The target is the autoproteolytic subunit of translesion error-prone DNA polymerase V from Betaproteobacteria.

Target sequence: MSAELLHDQHWRVFRCPPDQPTNRIAYCATPIPAGFPSPAEGYLDDYLSLDEHMIQDKASTLLLRAKGDSMIEEHICDGDLLIVDRGRQAKSGDIVVATLDGEFTLKRLLICGKNLILQPANPDYQPITVSPEQEFEVFGVVSGIARQF

Starting minibinder sequence: SRLRAIYAYFRNIVEQVAEVRDPGVSDEEFARDLREVLRVAKEIRGMDITEEEMEEMLLDIFRAQGINV

The predicted pose of the binder on its target:
Amino acid sequence: MSAELLHDQHWRVFRCPPDQPTNRIAYCATPIPAGFPSPAEGYLDDYLSLDEHMIQDKASTLLLRAKGDSMIEEHICDGDLLIVDRGRQAKSGDIVVATLDGEFTLKRLLICGKNLILQPANPDYQPITVSPEQEFEVFGVVSGIARQF
Amino acid sequence: SRLRAIYAYFRNIVEQVAEVRDPGVSDEEFARDLREVLRVAKEIRGMDITEEEMEEMLLDIFRAQGINV
């Protein structure tokens, strides 16, 4: 069973099928400090499913591949997988995938009264106030990322 | 500098929102909305300023924008 690849040319979208078995992986609950203490063997009896940890509602959640560097100060880099929840209402401070005049954008959303501000994390980019003439729609709230080294 | 960058960030947002401000919103309500959104931004970006320093910056920016609070 595998995630479905939906688009290849700008946003790569992977959809997590509902009702799939979870893969539980050995989990060490003790943080590993720089001093390198050995984990107690009892911690290896704990298990964590990464998708259960990262995803609250599989039916409303999908994966997107990030492109570009507009969110680098939020530690979202080109090529990261974005975990995007489409069933949750966006709030001030959320990172969202949205359309602005038909184009997808990845930004921090700030809400000031009735006004929406799209804030890139990258200091080289300026925030954008959404004007009343623009079409803006939240596609989904980014709840996490996954990055392979 | 760090403080100058924080000030510029706050000023930019205030100036942009002021350009699309609903004229029916009082200065008190407008300033309240701005304080709320900028506090969210401060927490998310981990800005190293005290509440007192933030308020001093915002009062200066509000004065420059003609927002009377």

Every structure and binding outcome here is a computed prediction rather than a measurement.

## Step 1: L34E+A41D

Could you say whether the binder attaches better after L34E+A41D? No, it is predicted to attach far less well. In the binder's second helix, Leu34 rests against target Cys112 and Ala41 grazes target Leu110. The variant finds no reliable pose, plausibly because burying acids against these nonpolar side chains is costly. The starting sequence remains the working design.

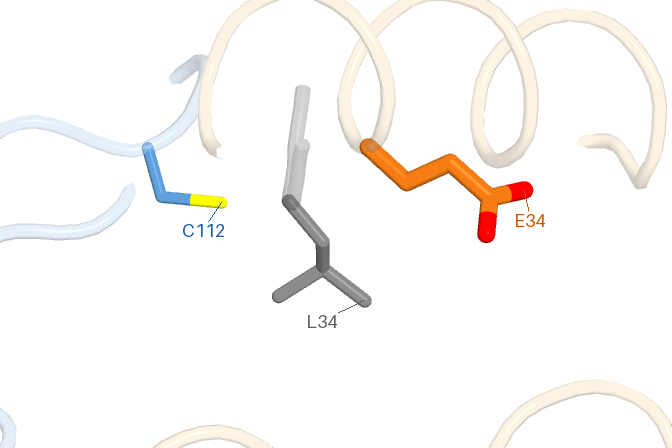
L34E beside target Cys112, overlaid on the earlier pose, with the old side chain gray, the new one orange and target residues blue. Only one of the repeated predictions is pictured each time, with dashes for its possible hydrogen bonds; the text goes by what most predictions agree on, which may be fewer bonds.

## Step 2: N12Q+V37A

Should we expect N12Q+V37A to leave binding intact, or change it? Change it greatly for the better, the prediction says. In the binder's first helix, the longer Gln12 keeps Asn12's hydrogen bond to target Gln126 and also reaches Pro127. In the second, Ala37 keeps target Cys112 but gives up valine's contacts with Leu110 and Ile111.

Binder Ala41 now settles against target Leu110, and binder Val20 meets target Ser131. A smaller residue 37 may let the helices sit closer, though either substitution could be responsible. Both enter the working design.

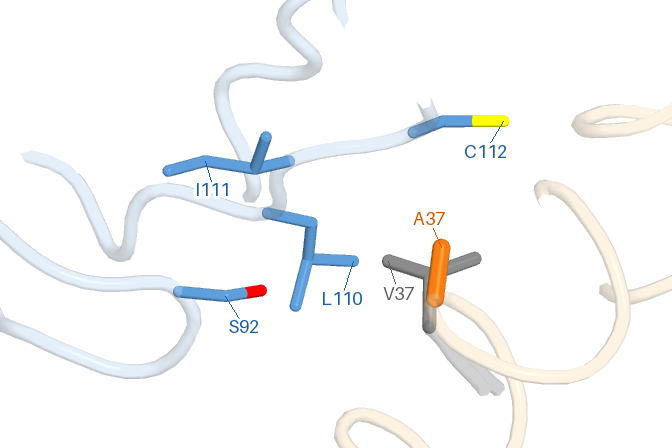
V37A with target Ser92, Leu110, Ile111 and Cys112.

## Step 3: Y9N+V40W

Would Y9N+V40W make the binder better? Probably not; it looks far worse in the prediction. The binder's first-helix Tyr9 lies against target Gln119 and hydrogen-bonds to it, while second-helix Val40 touches target Ser92 and Leu110. No dependable pose remains. Asparagine may be too short, or tryptophan too bulky.

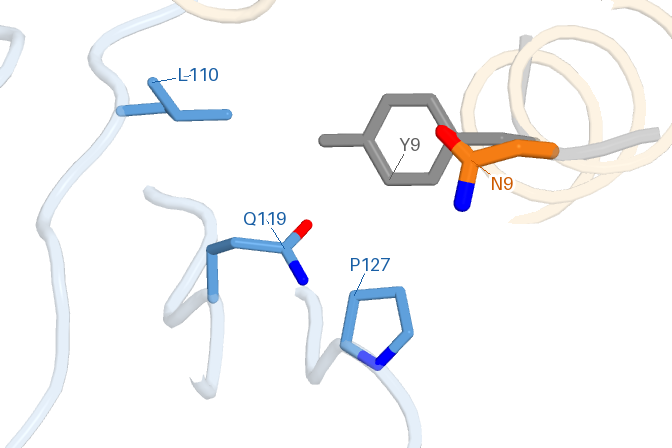
Y9N overlaid on the earlier pose, near target Leu110, Gln119 and Pro127.

## Step 4: Y9I+D33S

Would the Y9I+D33S variant bind better or worse than the working design? Far worse, as modelled. Isoleucine lacks the ring and hydroxyl that binder Tyr9 offers target Gln119, and serine shortens second-helix Asp33, which lies against target Cys112 and Gly113. The placement becomes uncertain, and either loss could be the cause.

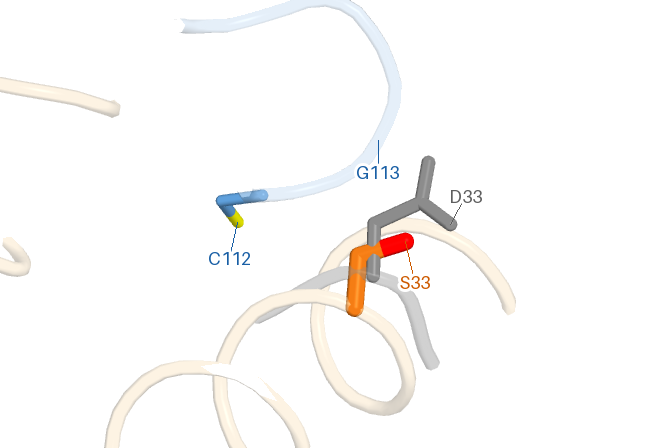
D33S beside target Cys112 and Gly113.

## Step 5: Q12R+Q16I

Does the binder attach better after Q12R+Q16I? No, it is predicted to attach about as before. In its first helix, Arg12 only brushes target Gln126 and Pro127, losing the hydrogen bond. Ile16 trades glutamine's hydrogen bonds to target Thr129 and the Pro127 backbone for packing along Pro127, Ile128 and Thr129. Nonpolar contact may offset the lost bonds, but the pair is not kept.

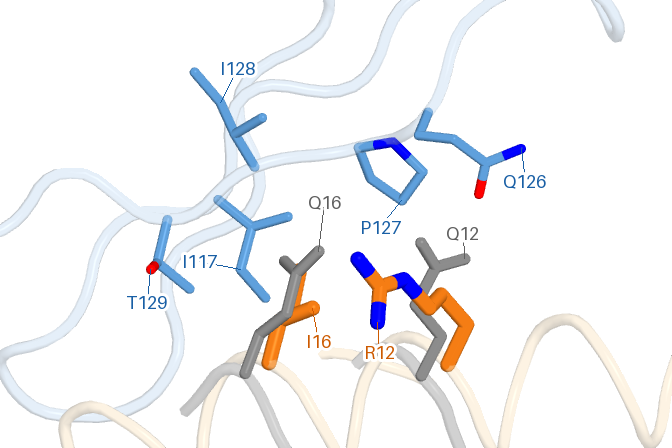
Q12R+Q16I along target Gln126, Pro127, Ile128 and Thr129.

## Step 6: D22E+A37E

Should we expect D22E+A37E to alter binding? Yes, the prediction is much worse. Binder Asp22 sits in a loop with no lasting target contact, whereas Ala37 faces target Cys112. No trustworthy pose emerges, and a long, charged glutamate in alanine's small space is the likelier cause.

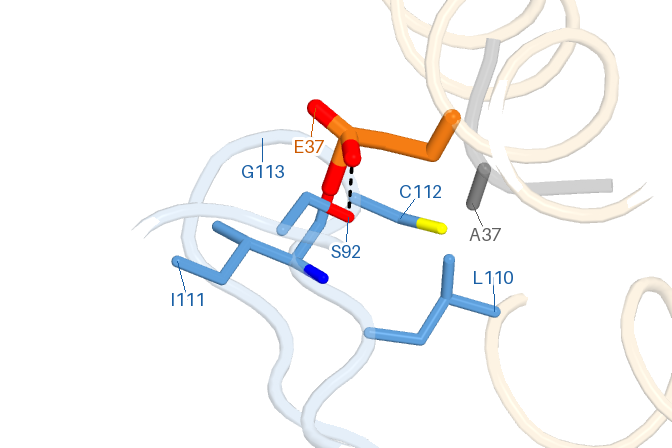
A37E near target Leu110, Ile111, Cys112 and Gly113.

## Step 7: D33R+I44Q

Would D33R+I44Q improve the binder? Probably not; predicted binding falls sharply. Arginine reverses the charge of binder Asp33 and adds bulk by target Cys112 and Gly113. Glutamine makes second-helix Ile44 polar where it meets target Gly93 and Arg108. With no convincing pose, the two effects cannot be separated.

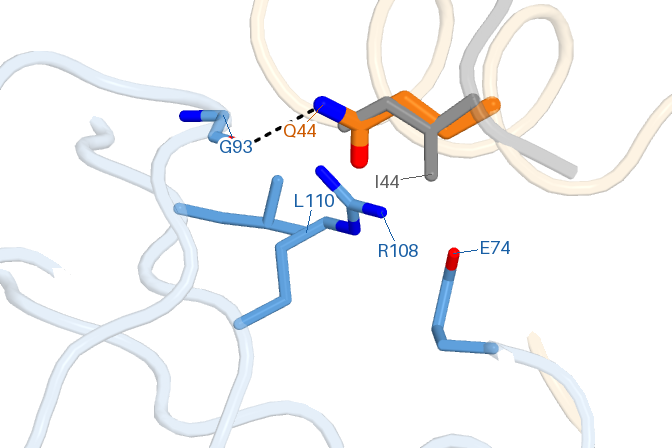
I44Q among target Glu74, Gly93, Arg108 and Leu110.

## Step 8: Q12N+V25K

Would Q12N+V25K bind better or worse than the working design? Much worse, by prediction. Back at binder position 12, asparagine still hydrogen-bonds to target Gln126 but no longer reaches Pro127. In the binder's loop, Val25 had no steady contact, and Lys25 skims target Gly113 and Lys114. Lost packing or repulsion between the lysines could explain the drop.

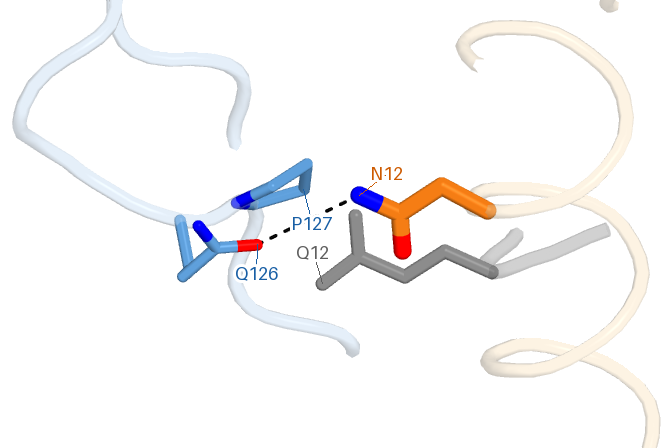
Q12N beside target Gln126 and Pro127.

## Step 9: Q16L+V40H

Can you tell whether Q16L+V40H helps the binder attach? It is predicted to attach far less well. Binder Leu16 touches target Ile117, Pro127 and Thr129 without glutamine's hydrogen bonds. Binder His40 bonds to the target's Ser92 backbone but loses valine's contact with Leu110, and first-helix contacts shift. Since isoleucine at 16 was tolerated in step 5, suspicion falls on histidine, or on leucine's different shape.

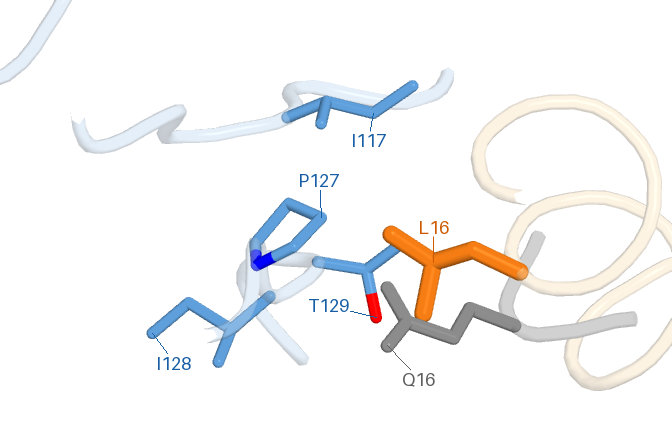
Q16L with target Ile117, Pro127, Ile128 and Thr129.

## Step 10: L34R+A37V

Should we expect L34R+A37V to leave binding intact? No, modelled binding changes greatly for the worse. Binder Leu34 and Ala37 both rest on target Cys112, and the variant has no reliable pose. Valine did allow a pose in the starting design, so the charged Arg34 may be what tips it over.

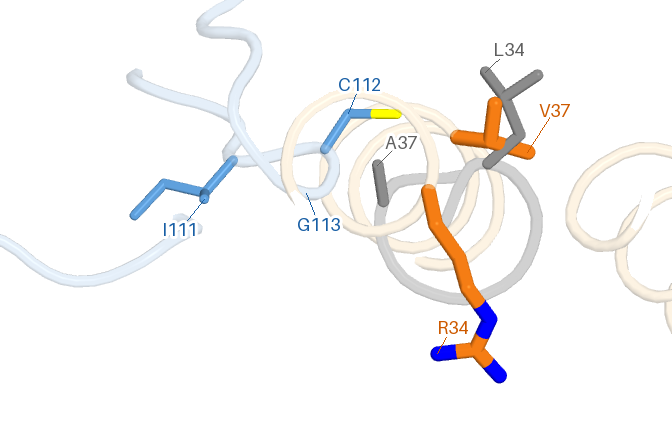
L34R+A37V overlaid on the earlier pose, by target Ile111, Cys112 and Gly113.

## Step 11: A37S+I44F

Would A37S+I44F make a better binder? Probably not; it looks worse as computed. Binder Ser37 keeps target Cys112 and adds a hydrogen bond to the Ile111 backbone. Binder Phe44 extends beyond target Gly93 and Arg108 to Leu110 and Gln119. Meanwhile binder Gln16 loses its bond to target Thr129, so the added contacts may cost fit elsewhere.

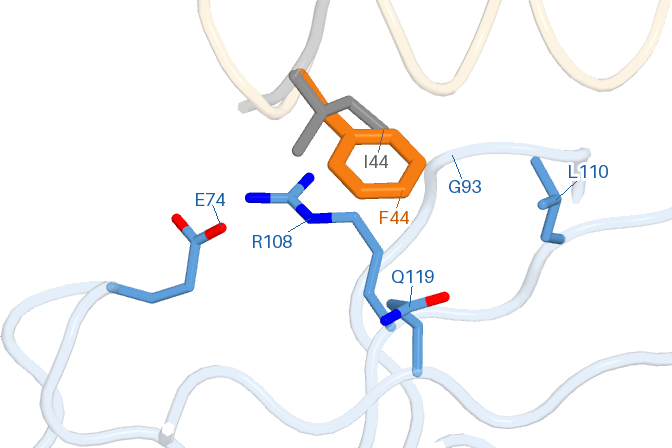
I44F with target Gly93, Arg108, Leu110 and Gln119.

## Step 12: V17F+D22E

Would V17F+D22E bind better or worse than the working design? Worse, in the prediction. The binder's first-helix Val17 touches target Asn115 and Ile117; phenylalanine spreads further, over Leu110, Ile111, Cys112 and Leu116. In the binder's loop, Glu22 just grazes target Lys114. Binder Gln12 loses its bond to target Gln126 and binder Ile13 leaves target Ile117 and Pro127, suggesting that the ring displaces the helix.

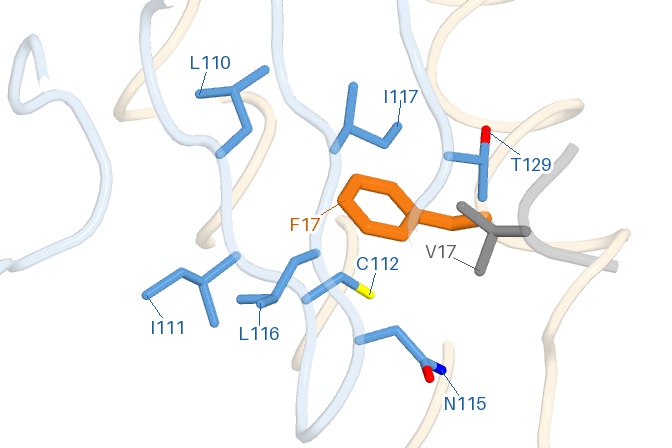
V17F amid target Leu110, Cys112, Asn115 and Ile117.

## Step 13: Q12D+D33E

Does Q12D+D33E attach the binder more firmly? No, it is predicted to hold far less well. Binder Asp12 loses both the hydrogen bond to target Gln126 and the packing on Pro127, while binder Glu33 keeps aspartate's contacts with target Cys112 and Gly113. The visible loss is at 12, although Arg12 lost similar contacts in step 5 without an overall penalty, so contacts alone do not explain this.

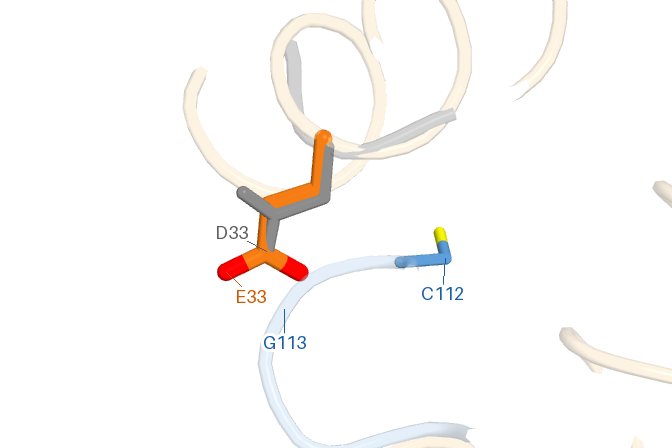
D33E beside target Cys112 and Gly113.

## Step 14: Q16R+I44K

Should we expect Q16R+I44K to preserve binding, or change it? Change it for the better, as modelled. Binder Arg16 lies along target Pro127 and Thr129, swapping glutamine's hydrogen bonds for one to Gln126. Binder Lys44 keeps target Gly93 but leaves Arg108, and its neighbor Arg45 now forms salt bridges with target Glu73 and Glu74.

Those charge pairs may outweigh the hydrogen bonds lost by binder Tyr9 and Gln12, though neither substitution can be credited alone. Both join the working design.

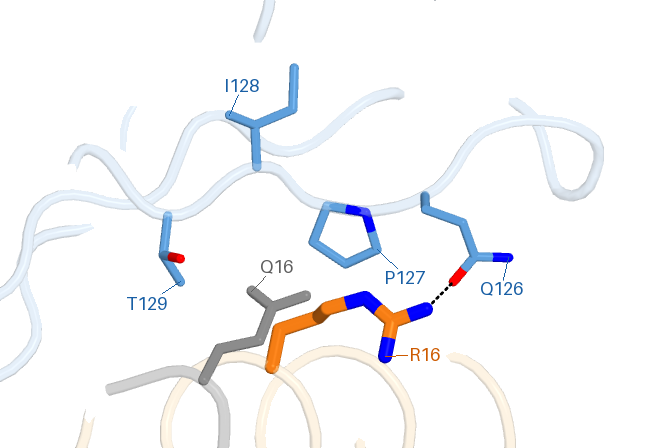
Q16R with target Gln126, Pro127, Ile128 and Thr129.

## Step 15: V20A+K44Y

Would V20A+K44Y make the binder better? Probably not; the prediction is far worse. In the binder's first helix, Ala20 scarcely reaches target Thr129, on which valine rested. Binder Tyr44 touches target Gly93 and Arg108, but binder Arg45 loses its salt bridges. Thinner packing and lost charge pairing could both contribute.

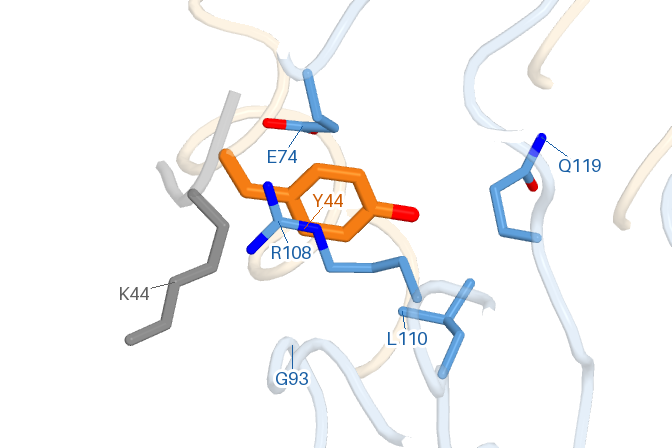
K44Y near target Glu74, Gly93 and Arg108.

## Step 16: Y9F+L34V

Would Y9F+L34V bind better or worse than the working design? It is expected to bind worse. Binder Phe9 still lies against target Gln119, as tyrosine did, but the shorter Val34 hardly meets target Cys112. Binder Arg45 also loses target Glu74. These losses seem more telling than the missing hydroxyl, which has no hydrogen bond to the target in the working design.

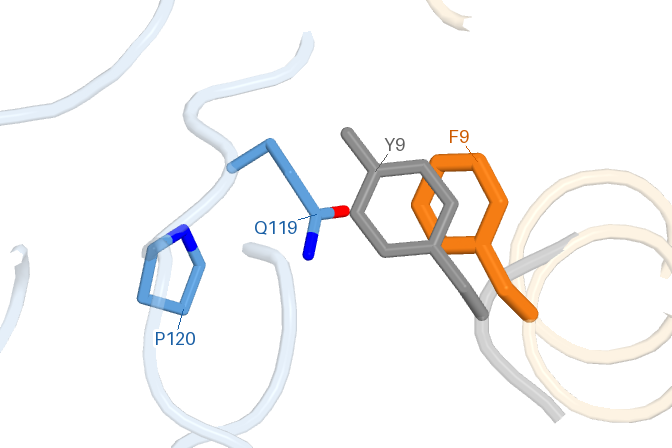
Y9F beside target Gln119 and Pro120.

## Step 17: A37W+A41S

Could you say whether A37W+A41S improves attachment? No, predicted attachment is far weaker. The binder's Ala37 and Ala41 sit against target Cys112 and Leu110, and the variant cannot be placed with confidence. Tryptophan probably overfills the space, and serine adds polarity against a leucine.

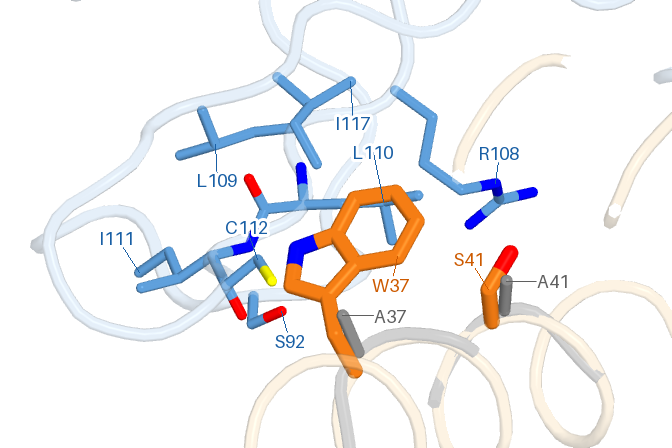
A37W+A41S overlaid on the earlier pose, near target Leu110, Ile111 and Cys112.

## Step 18: K44Y+R45N

Should we expect K44Y+R45N to leave binding as it is? No, it is predicted to worsen. Binder Tyr44 again adds target Arg108 to its Gly93 contact, while the short, neutral Asn45 abandons target Glu73 and Glu74. Binder Tyr9 and Gln12 regain their hydrogen bonds, apparently too little to replace the salt bridges.

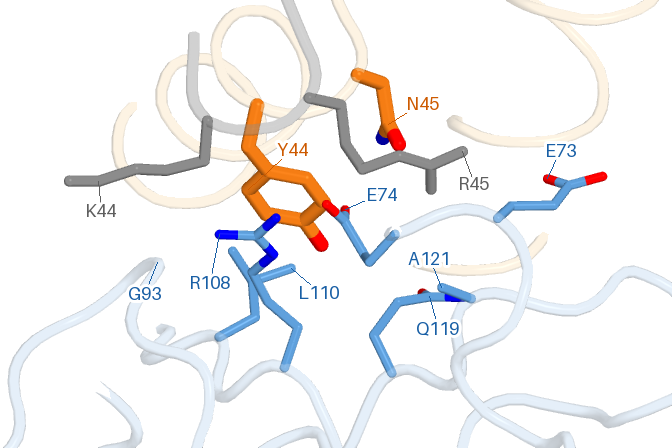
K44Y+R45N near target Glu73, Glu74, Gly93 and Arg108.

## Step 19: I13A+V17A

Would I13A+V17A make the binder better? Probably not; it looks far worse as modelled. In the binder's first helix, Ile13 rests on target Gln119 and Val17 on target Ile117. Trimming both leaves no credible pose, presumably because it hollows out this helix's nonpolar face.

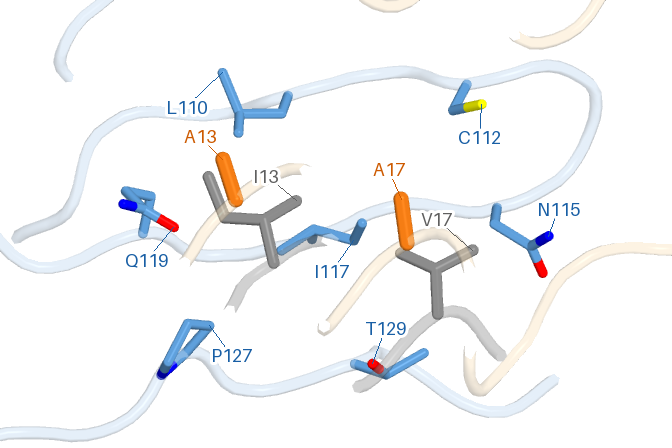
I13A+V17A facing target Leu110, Ile117, Gln119 and Pro127.

## What this target wants

The best design is the one from step 14, carrying N12Q+Q16R+V37A+I44K. It has a confidently modelled interface and is predicted to bind far better than the start.

Final sequence: SRLRAIYAYFRQIVERVAEVRDPGVSDEEFARDLREALRVAKEKRGMDITEEEMEEMLLDIFRAQGINV

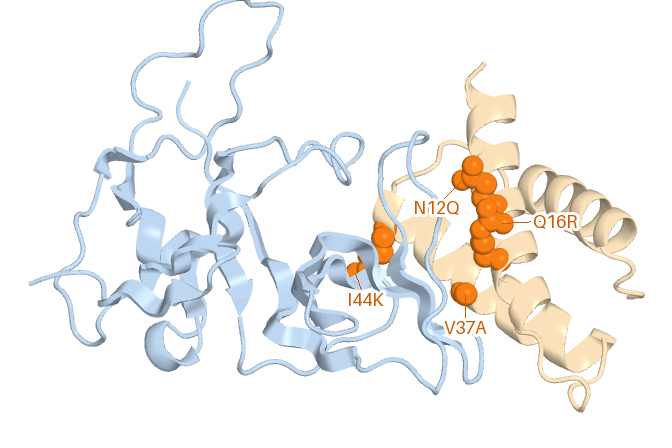
The final complex, with the target pale blue, the binder pale orange and side chains that differ from the start as orange spheres.

Because substitutions came in pairs, the preferences at single positions are inferences. On the binder's first helix, the predictions favor Tyr9 and Ile13 against target Gln119, with medium nonpolar side chains at 17 and 20 against target Ile117 and Thr129. Positions 12 and 16 suit side chains long enough to lie on target Pro127, best seen with glutamine and arginine.

On the second helix, they favor Asp33, Leu34 and a small Ala37 around target Cys112, with Val40 by target Ser92 and Ala41 on target Leu110. Beyond these, binder Lys44 and Arg45 supply positive charge, with Arg45 pairing with target Glu73 and Glu74.

The predictions argue against charges at binder positions 34, 37 and 41, large rings at 17, 37, 40 and 44, and trimming the first helix's nonpolar face to alanine. They favor a close fit of both helices over extra contacts from any one bulky residue.